Scientist: The target is the ferredoxin component of the naphthalene 1,2-dioxygenase system from Alphaproteobacteria.

Target sequence: MQRLGHLPAISEGRWMFVASSDEVQEGIPFAIEIEGYSMVLCRVAGDEYYATDNLCTHGNALLSEGWLEGCVIECPLHAGQFDVRTGKALCAPVEQDLRIYPVEVRKNEVFVLLPPE

Starting nanobody, numbered sequentially: QVQLQESGGGLVQTGGSLRLSCKASGRTSDIYLMAWSRQAPGKQREFVASILTETGRTYYSGSVKGRFTVSRDNAKETVYLQMNDLKPEDSAVYYCAAKAWRSGGYVLTTAAYWGRGTQVTVSS

Predicted structure:
């Protein structure tokens, strides 16, 4: 399948396989450590996949150690909340949004887009 | 390669208490988080409580905070859920879960494991 307008060119980043879709359970934050990036992958509404930075922007806590309800992930340290679809901080104490990473699923394979080397 | 076995479920009256146990066996050294979830008939499985294996830090859903306590016996690879002031809406199958690191070569990811569950029924 070619969807050229929806994917960056390879020279602008690298699509990296991270998991089979069967390994990513809906509602269960899925930690990814790849090339020094720490990300959390969230599967919502059955078939939507979103990836953000794993480090909570308020403190030294990992979002993969928190819990996901709908599209809202809650940090385990101070209960800060983010919308996983956009990375947007939703409530105090978090005020800074998360970096997001493009995700594509091809058949049963999940890819995240990393920056160029 | 992690097996989880829950115990301690049963029938209890409103306002009563139960203590659930979950023993992890098999390849447990990579487990970084253990948790309790629950599922009532016709509803989605929902998070109840979790504990980090390294630090012992705990986290609770709003519906159980102040009534339930999760704890871990490091020597026995066992996590507990003390449930106090039980309500009919707490009736569910309670599942133990564990998250462990999984190596995929150039990437580390999460493996999630689930127990078979134990029934908790709170009568009016």
């Amino acid at each position: 399948m070619q969807r050229l307008g929806h994917l960056p060119a390879i020279s602008e980043g690298r699509w990296m396989f991270v998991a089979s879709s069967d390994e990513v359970q809906e509602g269960i934050p899925f930690a990814i450590e790849i090339e020094g990036y720490s990300m959390v992958l969230c599967r919502v509404a059955g078939d939507e996949y979103y990836a953000t930075d794993n480090l909570c922007t308020h403190g030294n806590a990992l979002l993969s150690e928190g819990w996901l309800e709908g599209c809202v992930i809650e940090c385990p340290l101070h209960a800060g909340q983010f919308d996983v679809r956009t990375g947007k901080a939703l409530c105090a104490p978090v005020e800074q949004d998360l970096r997001i990473y493009p995700v594509e699923v091809r058949k049963n394979e999940v890819f995240v887009l990393l920056p160029p080397e | 390669q992690v097996q989880l076995q829950e115990s301690g479920g049963g029938l209890v009256q409103t306002g009563g208490s139960l203590r659930l146990s979950c023993k992890a066996s098999g390849r447990t050294s990579d487990i970084y988080l253990m948790a309790w979830s629950r599922q009532a008939p016709g509803k989605q499985r929902e998070f109840v409580a979790s504990i980090l294996t390294e630090t012992g830090r705990t986290y609770y859903s709003g519906s159980v905070k102040g009534r339930f306590t999760v704890s871990r016996d490091n020597a026995k690879e066992t996590v507990y859920l003390q449930m106090n002031d039980l309500k009919p809406e707490d009736s569910a199958v309670y599942y133990c879960a564990a998250k462990a690191w999984r190596s995929g070569g150039y990437v580390l990811t999460t493996a999630a494991y689930w127990g078979r569950g134990t029934q908790v029924t709170v009568s009016s």

Every structure and binding outcome here is a computed prediction rather than a measurement.

Does swapping the binder's Tyr59 to Val and Lys99 to Leu reduce its hold?

Colleague: Yes, the predicted hold drops sharply. Tyr59 in CDR2 lies against target Gly66, Trp67 and Pro76 and hydrogen-bonds to Glu74, while Lys99 in CDR3 bonds to the target backbone at Pro29 and Ser64. Neither new side chain can make those bonds, though the blame cannot be divided.

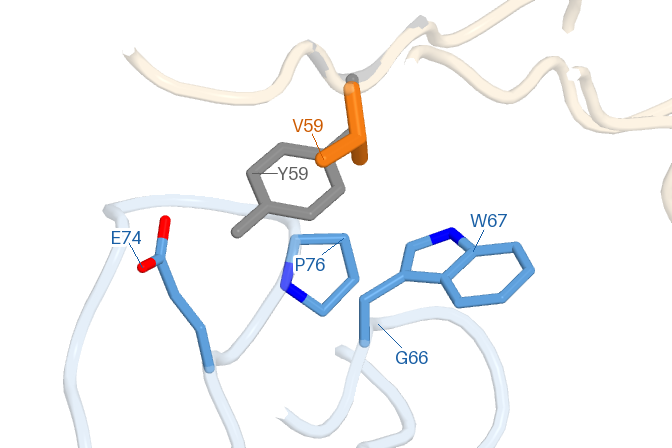
Tyr59 to Val, overlaid on the earlier pose, with the old side chain gray, the new orange, and target Gly66, Trp67, Glu74 and Pro76 blue. Dashes in these pictures mark polar contacts in a single prediction; the text goes by what most predictions agree on, which may be fewer bonds.

Scientist: With Tyr32 to Val and Val107 to Leu instead, would the binder hold more firmly?

Colleague: No, far less firmly in the prediction. Tyr32 in CDR1 only grazes target Ala31, and Val107 in CDR3 rests on target Ile34. The variant has no reliable placement, and those contacts don't explain so large a loss.

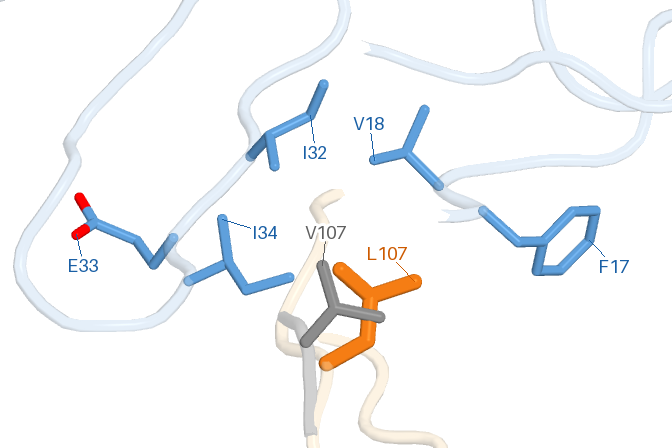
Val107 to Leu near target Val18, Ile32 and Ile34.

Scientist: Would Leu108 to Arg make a stronger or weaker binder?

Colleague: Stronger, as modelled. This CDR3 leucine lies against target Glu33, and their backbones share a hydrogen bond. Arginine keeps both contacts and adds a salt bridge to that glutamate, which probably explains the gain. Binder Thr109 also picks up target Ile32. This becomes the best design so far, and Arg108 carries forward.

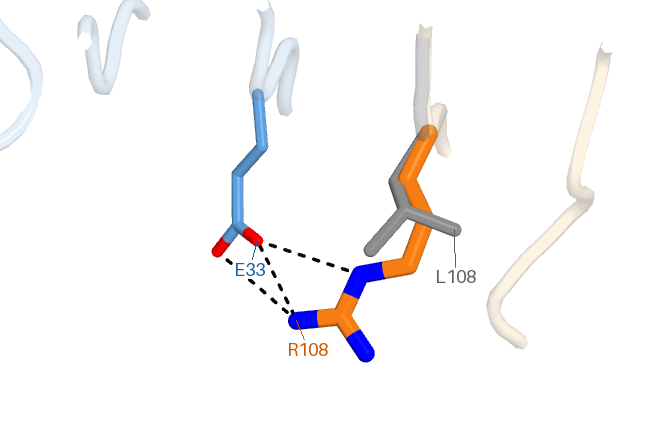
Leu108 to Arg beside target Glu33.

Scientist: On that design, does Val107 to Asp reduce the hold?

Colleague: Yes, the computed hold is greatly reduced. Valine here nestles against target Val18 and Ile34. Burying a carboxylate among such hydrophobic side chains is costly, which may be why no convincing complex emerges.

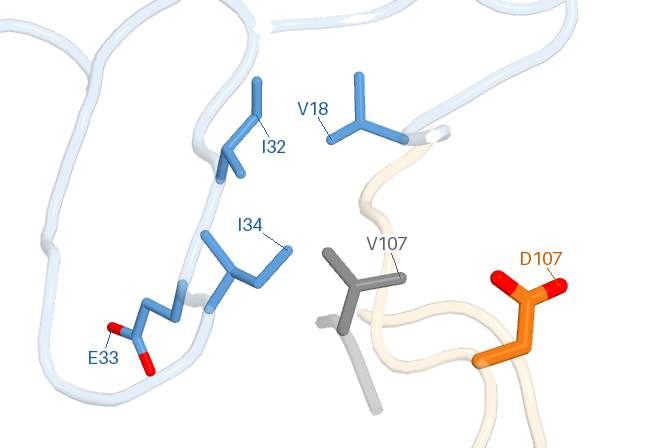
Val107 to Asp, overlaid on the earlier pose, near target Val18, Ile32 and Ile34.

Scientist: Would Tyr32 to Leu with Thr110 to Gly give a firmer grip?

Colleague: No, a much looser one is predicted. Beyond Tyr32's light touch on target Ala31, this risks a CDR3 anchor: Thr110 leans on target Phe30 and hydrogen-bonds to Ala31's backbone through both its backbone and side chain. Glycine removes that side chain, but either swap could be responsible.

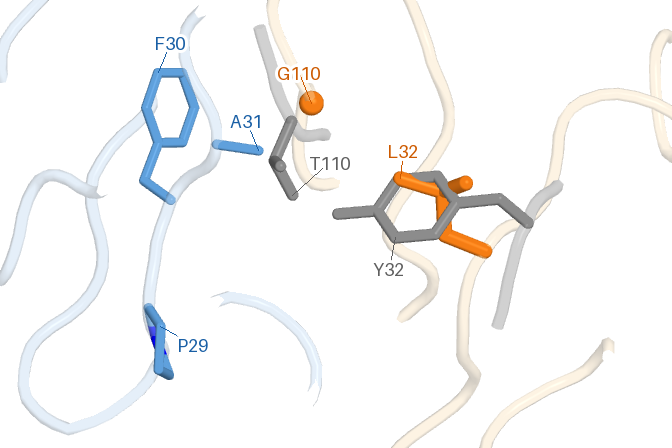
Thr110 to Gly and Tyr32 to Leu near target Pro29, Phe30 and Ala31.

Scientist: Is the binder stronger or weaker with Leu52 to Asp and Tyr106 to Val?

Colleague: Far weaker, by prediction. Leu52 in CDR2 touches target Glu65, which an aspartate might repel. Tyr106 in CDR3 covers target Met16 and Ile34 and hydrogen-bonds to Phe17's backbone; valine lacks both its reach and its hydroxyl. Both swaps may contribute.

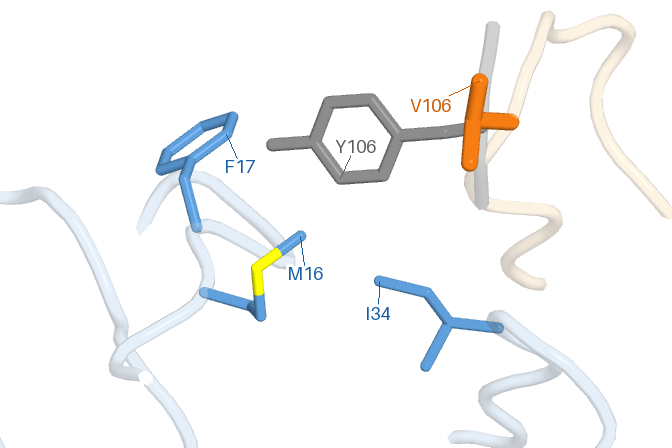
Tyr106 to Val near target Met16, Phe17 and Ile34.

Scientist: Does Val107 to Leu with Thr110 to Phe loosen the hold?

Colleague: Yes, the modelled hold falls steeply. Leucine may fit target Val18 and Ile34 poorly, while phenylalanine cannot make threonine's side-chain bond to target Ala31 and may crowd Phe30. Their effects cannot be separated.

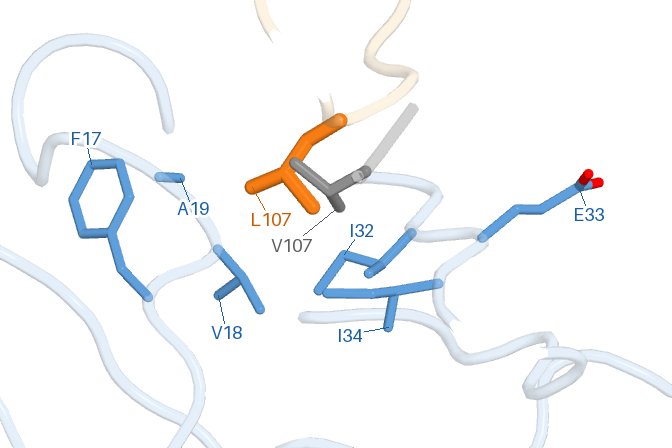
Val107 to Leu near target Val18, Ala19, Ile32 and Ile34.

Scientist: Would Leu33 to Ile make the binder hold more firmly?

Colleague: No, it is expected to hold far less firmly. Leu33 in CDR1 sits against target Glu65, and the variant cannot be placed with confidence. Branching nearer the backbone might disturb the fit, but the contacts don't settle it.

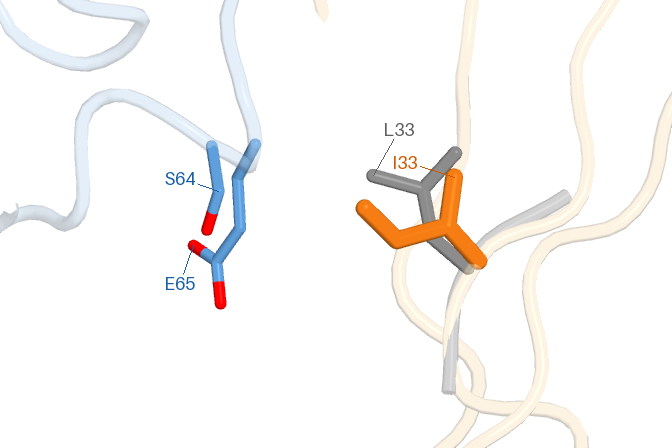
Leu33 to Ile near target Ser64 and Glu65.

Scientist: Would you call the binder stronger or weaker after Tyr106 to Ser?

Colleague: Much weaker, as computed. Serine keeps a hydroxyl but is probably too short to reach target Phe17's backbone or cover Met16 and Ile34.

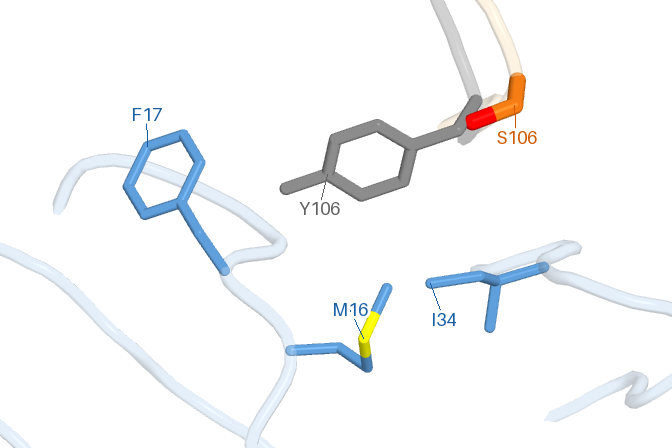
Tyr106 to Ser near target Met16, Phe17 and Ile34.

Scientist: Does Leu33 to Gly with Lys99 to Leu reduce the hold?

Colleague: Yes, the predicted loss is large. Glycine leaves no side chain against target Glu65, and leucine lacks the amino group that bonds to target Pro29 and Ser64. Either loss could matter.

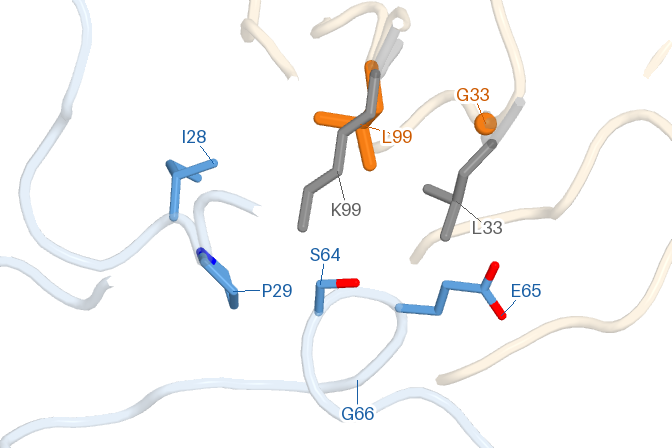
Lys99 to Leu and Leu33 to Gly near target Pro29, Ser64 and Glu65.

Scientist: Would the grip be firmer with Ala112 to Trp?

Colleague: No, far looser in the model. Ala112 in CDR3 hydrogen-bonds through its backbone to target Gln25. The variant finds no dependable fit, perhaps because tryptophan's rigid rings are too bulky here.

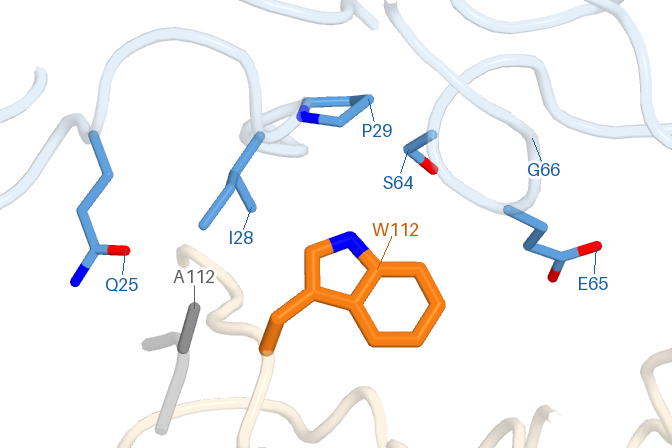
Ala112 to Trp near target Gln25, Ile28 and Pro29.

Scientist: Do Arg102 to His and Thr110 to Glu give a stronger or weaker binder?

Colleague: A far weaker one is predicted. Arg102 in CDR3 forms a salt bridge with target Glu23, which the shorter, mostly neutral histidine is unlikely to keep. Glutamate brings charge beside target Phe30 and cannot donate threonine's side-chain bond to Ala31. Both are plausible causes.

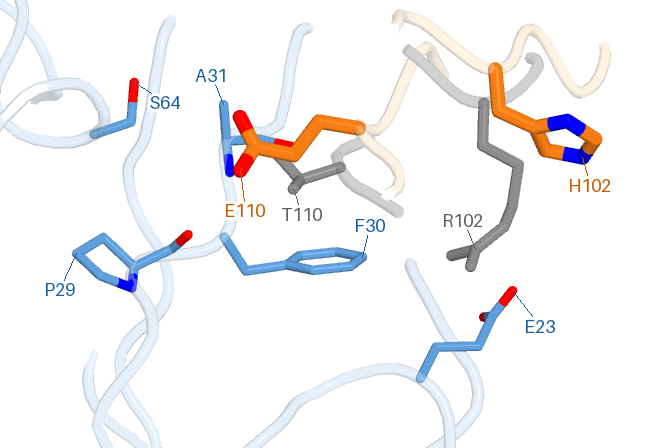
Thr110 to Glu and Arg102 to His near target Glu23, Phe30 and Ala31.

Scientist: Does Val107 to Ile with Ala112 to Leu reduce the hold?

Colleague: No, the predicted hold becomes much firmer. Ile107 keeps target Val18 and Ile34 and adds Ile32. Leu112 trades alanine's backbone bond for packing against target Gln25 and Ile28. Elsewhere, binder Arg57 gains contact with target Leu77, while binder Arg102 loses its packing against target Glu23 but keeps the salt bridge. Fuller hydrophobic contact probably helps, though neither swap can take sole credit. Both carry forward in the best design so far.

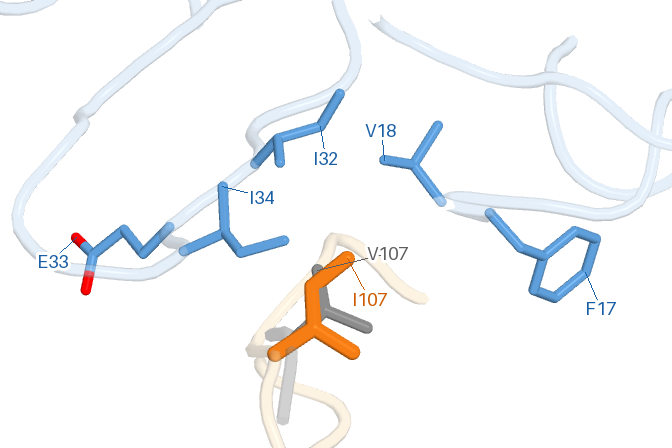
Val107 to Ile near target Val18, Ile32 and Ile34.

Scientist: Would that design hold more firmly with Thr110 to Ser and Leu112 to Gln?

Colleague: No, much less firmly, as modelled. Serine keeps both hydrogen bonds to target Ala31 and now rests against it, but loses Phe30, and binder Thr109 loses target Ile32. Glutamine still touches target Gln25 and Ile28 but is more polar. Poorer hydrophobic packing at either position may be responsible.

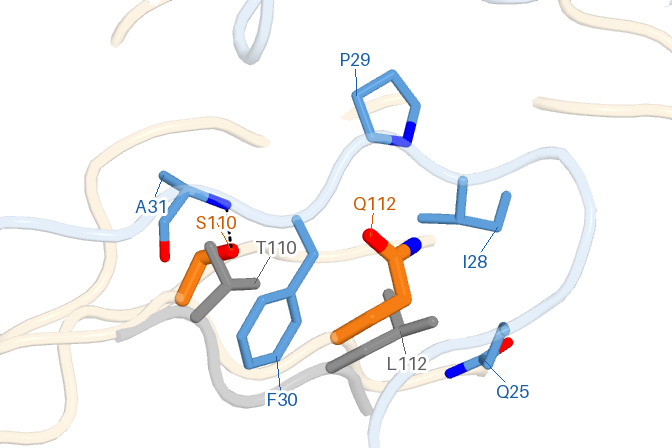
Thr110 to Ser and Leu112 to Gln near target Gln25, Ile28, Phe30 and Ala31.

Scientist: Is the binder stronger or weaker with Leu112 to Asp alone?

Colleague: Far weaker, by prediction. Aspartate puts a charge where leucine meets target Gln25 and the hydrophobic Ile28, which likely explains why no trustworthy complex appears.

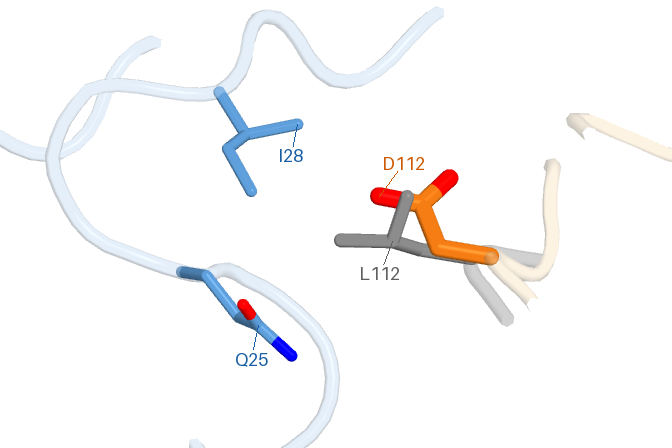
Leu112 to Asp near target Gln25 and Ile28.

Scientist: Which design is best overall?

Colleague: The one carrying Val107 to Ile, Leu108 to Arg and Ala112 to Leu. Its interface is confidently modelled, and its predicted binding is far better than the starting design's.

Final sequence: QVQLQESGGGLVQTGGSLRLSCKASGRTSDIYLMAWSRQAPGKQREFVASILTETGRTYYSGSVKGRFTVSRDNAKETVYLQMNDLKPEDSAVYYCAAKAWRSGGYIRTTALYWGRGTQVTVSS

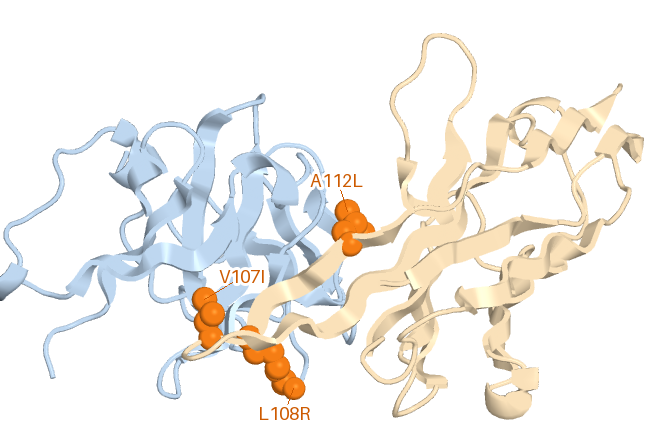
The final complex, with the target pale blue, the binder pale orange and the changed side chains as orange spheres.

Scientist: What does this target want from a binder?

Colleague: The predictions favor a CDR3 whose backbone pairs with target Ala31 and Glu33, with aliphatic isoleucine at 107 and leucine at 112, and positive arginine at 108 facing Glu33. They favor keeping binder Tyr106 for its ring and hydroxyl, and Leu33 against target Glu65. Binder Thr110, with its methyl and hydroxyl, also looks worth keeping, as do nonpolar Leu52 and the polar bonds of Tyr59, Lys99 and Arg102, though that evidence comes from paired swaps. They disfavor aspartate at 107 or 112, tryptophan at 112, and small side chains at 106.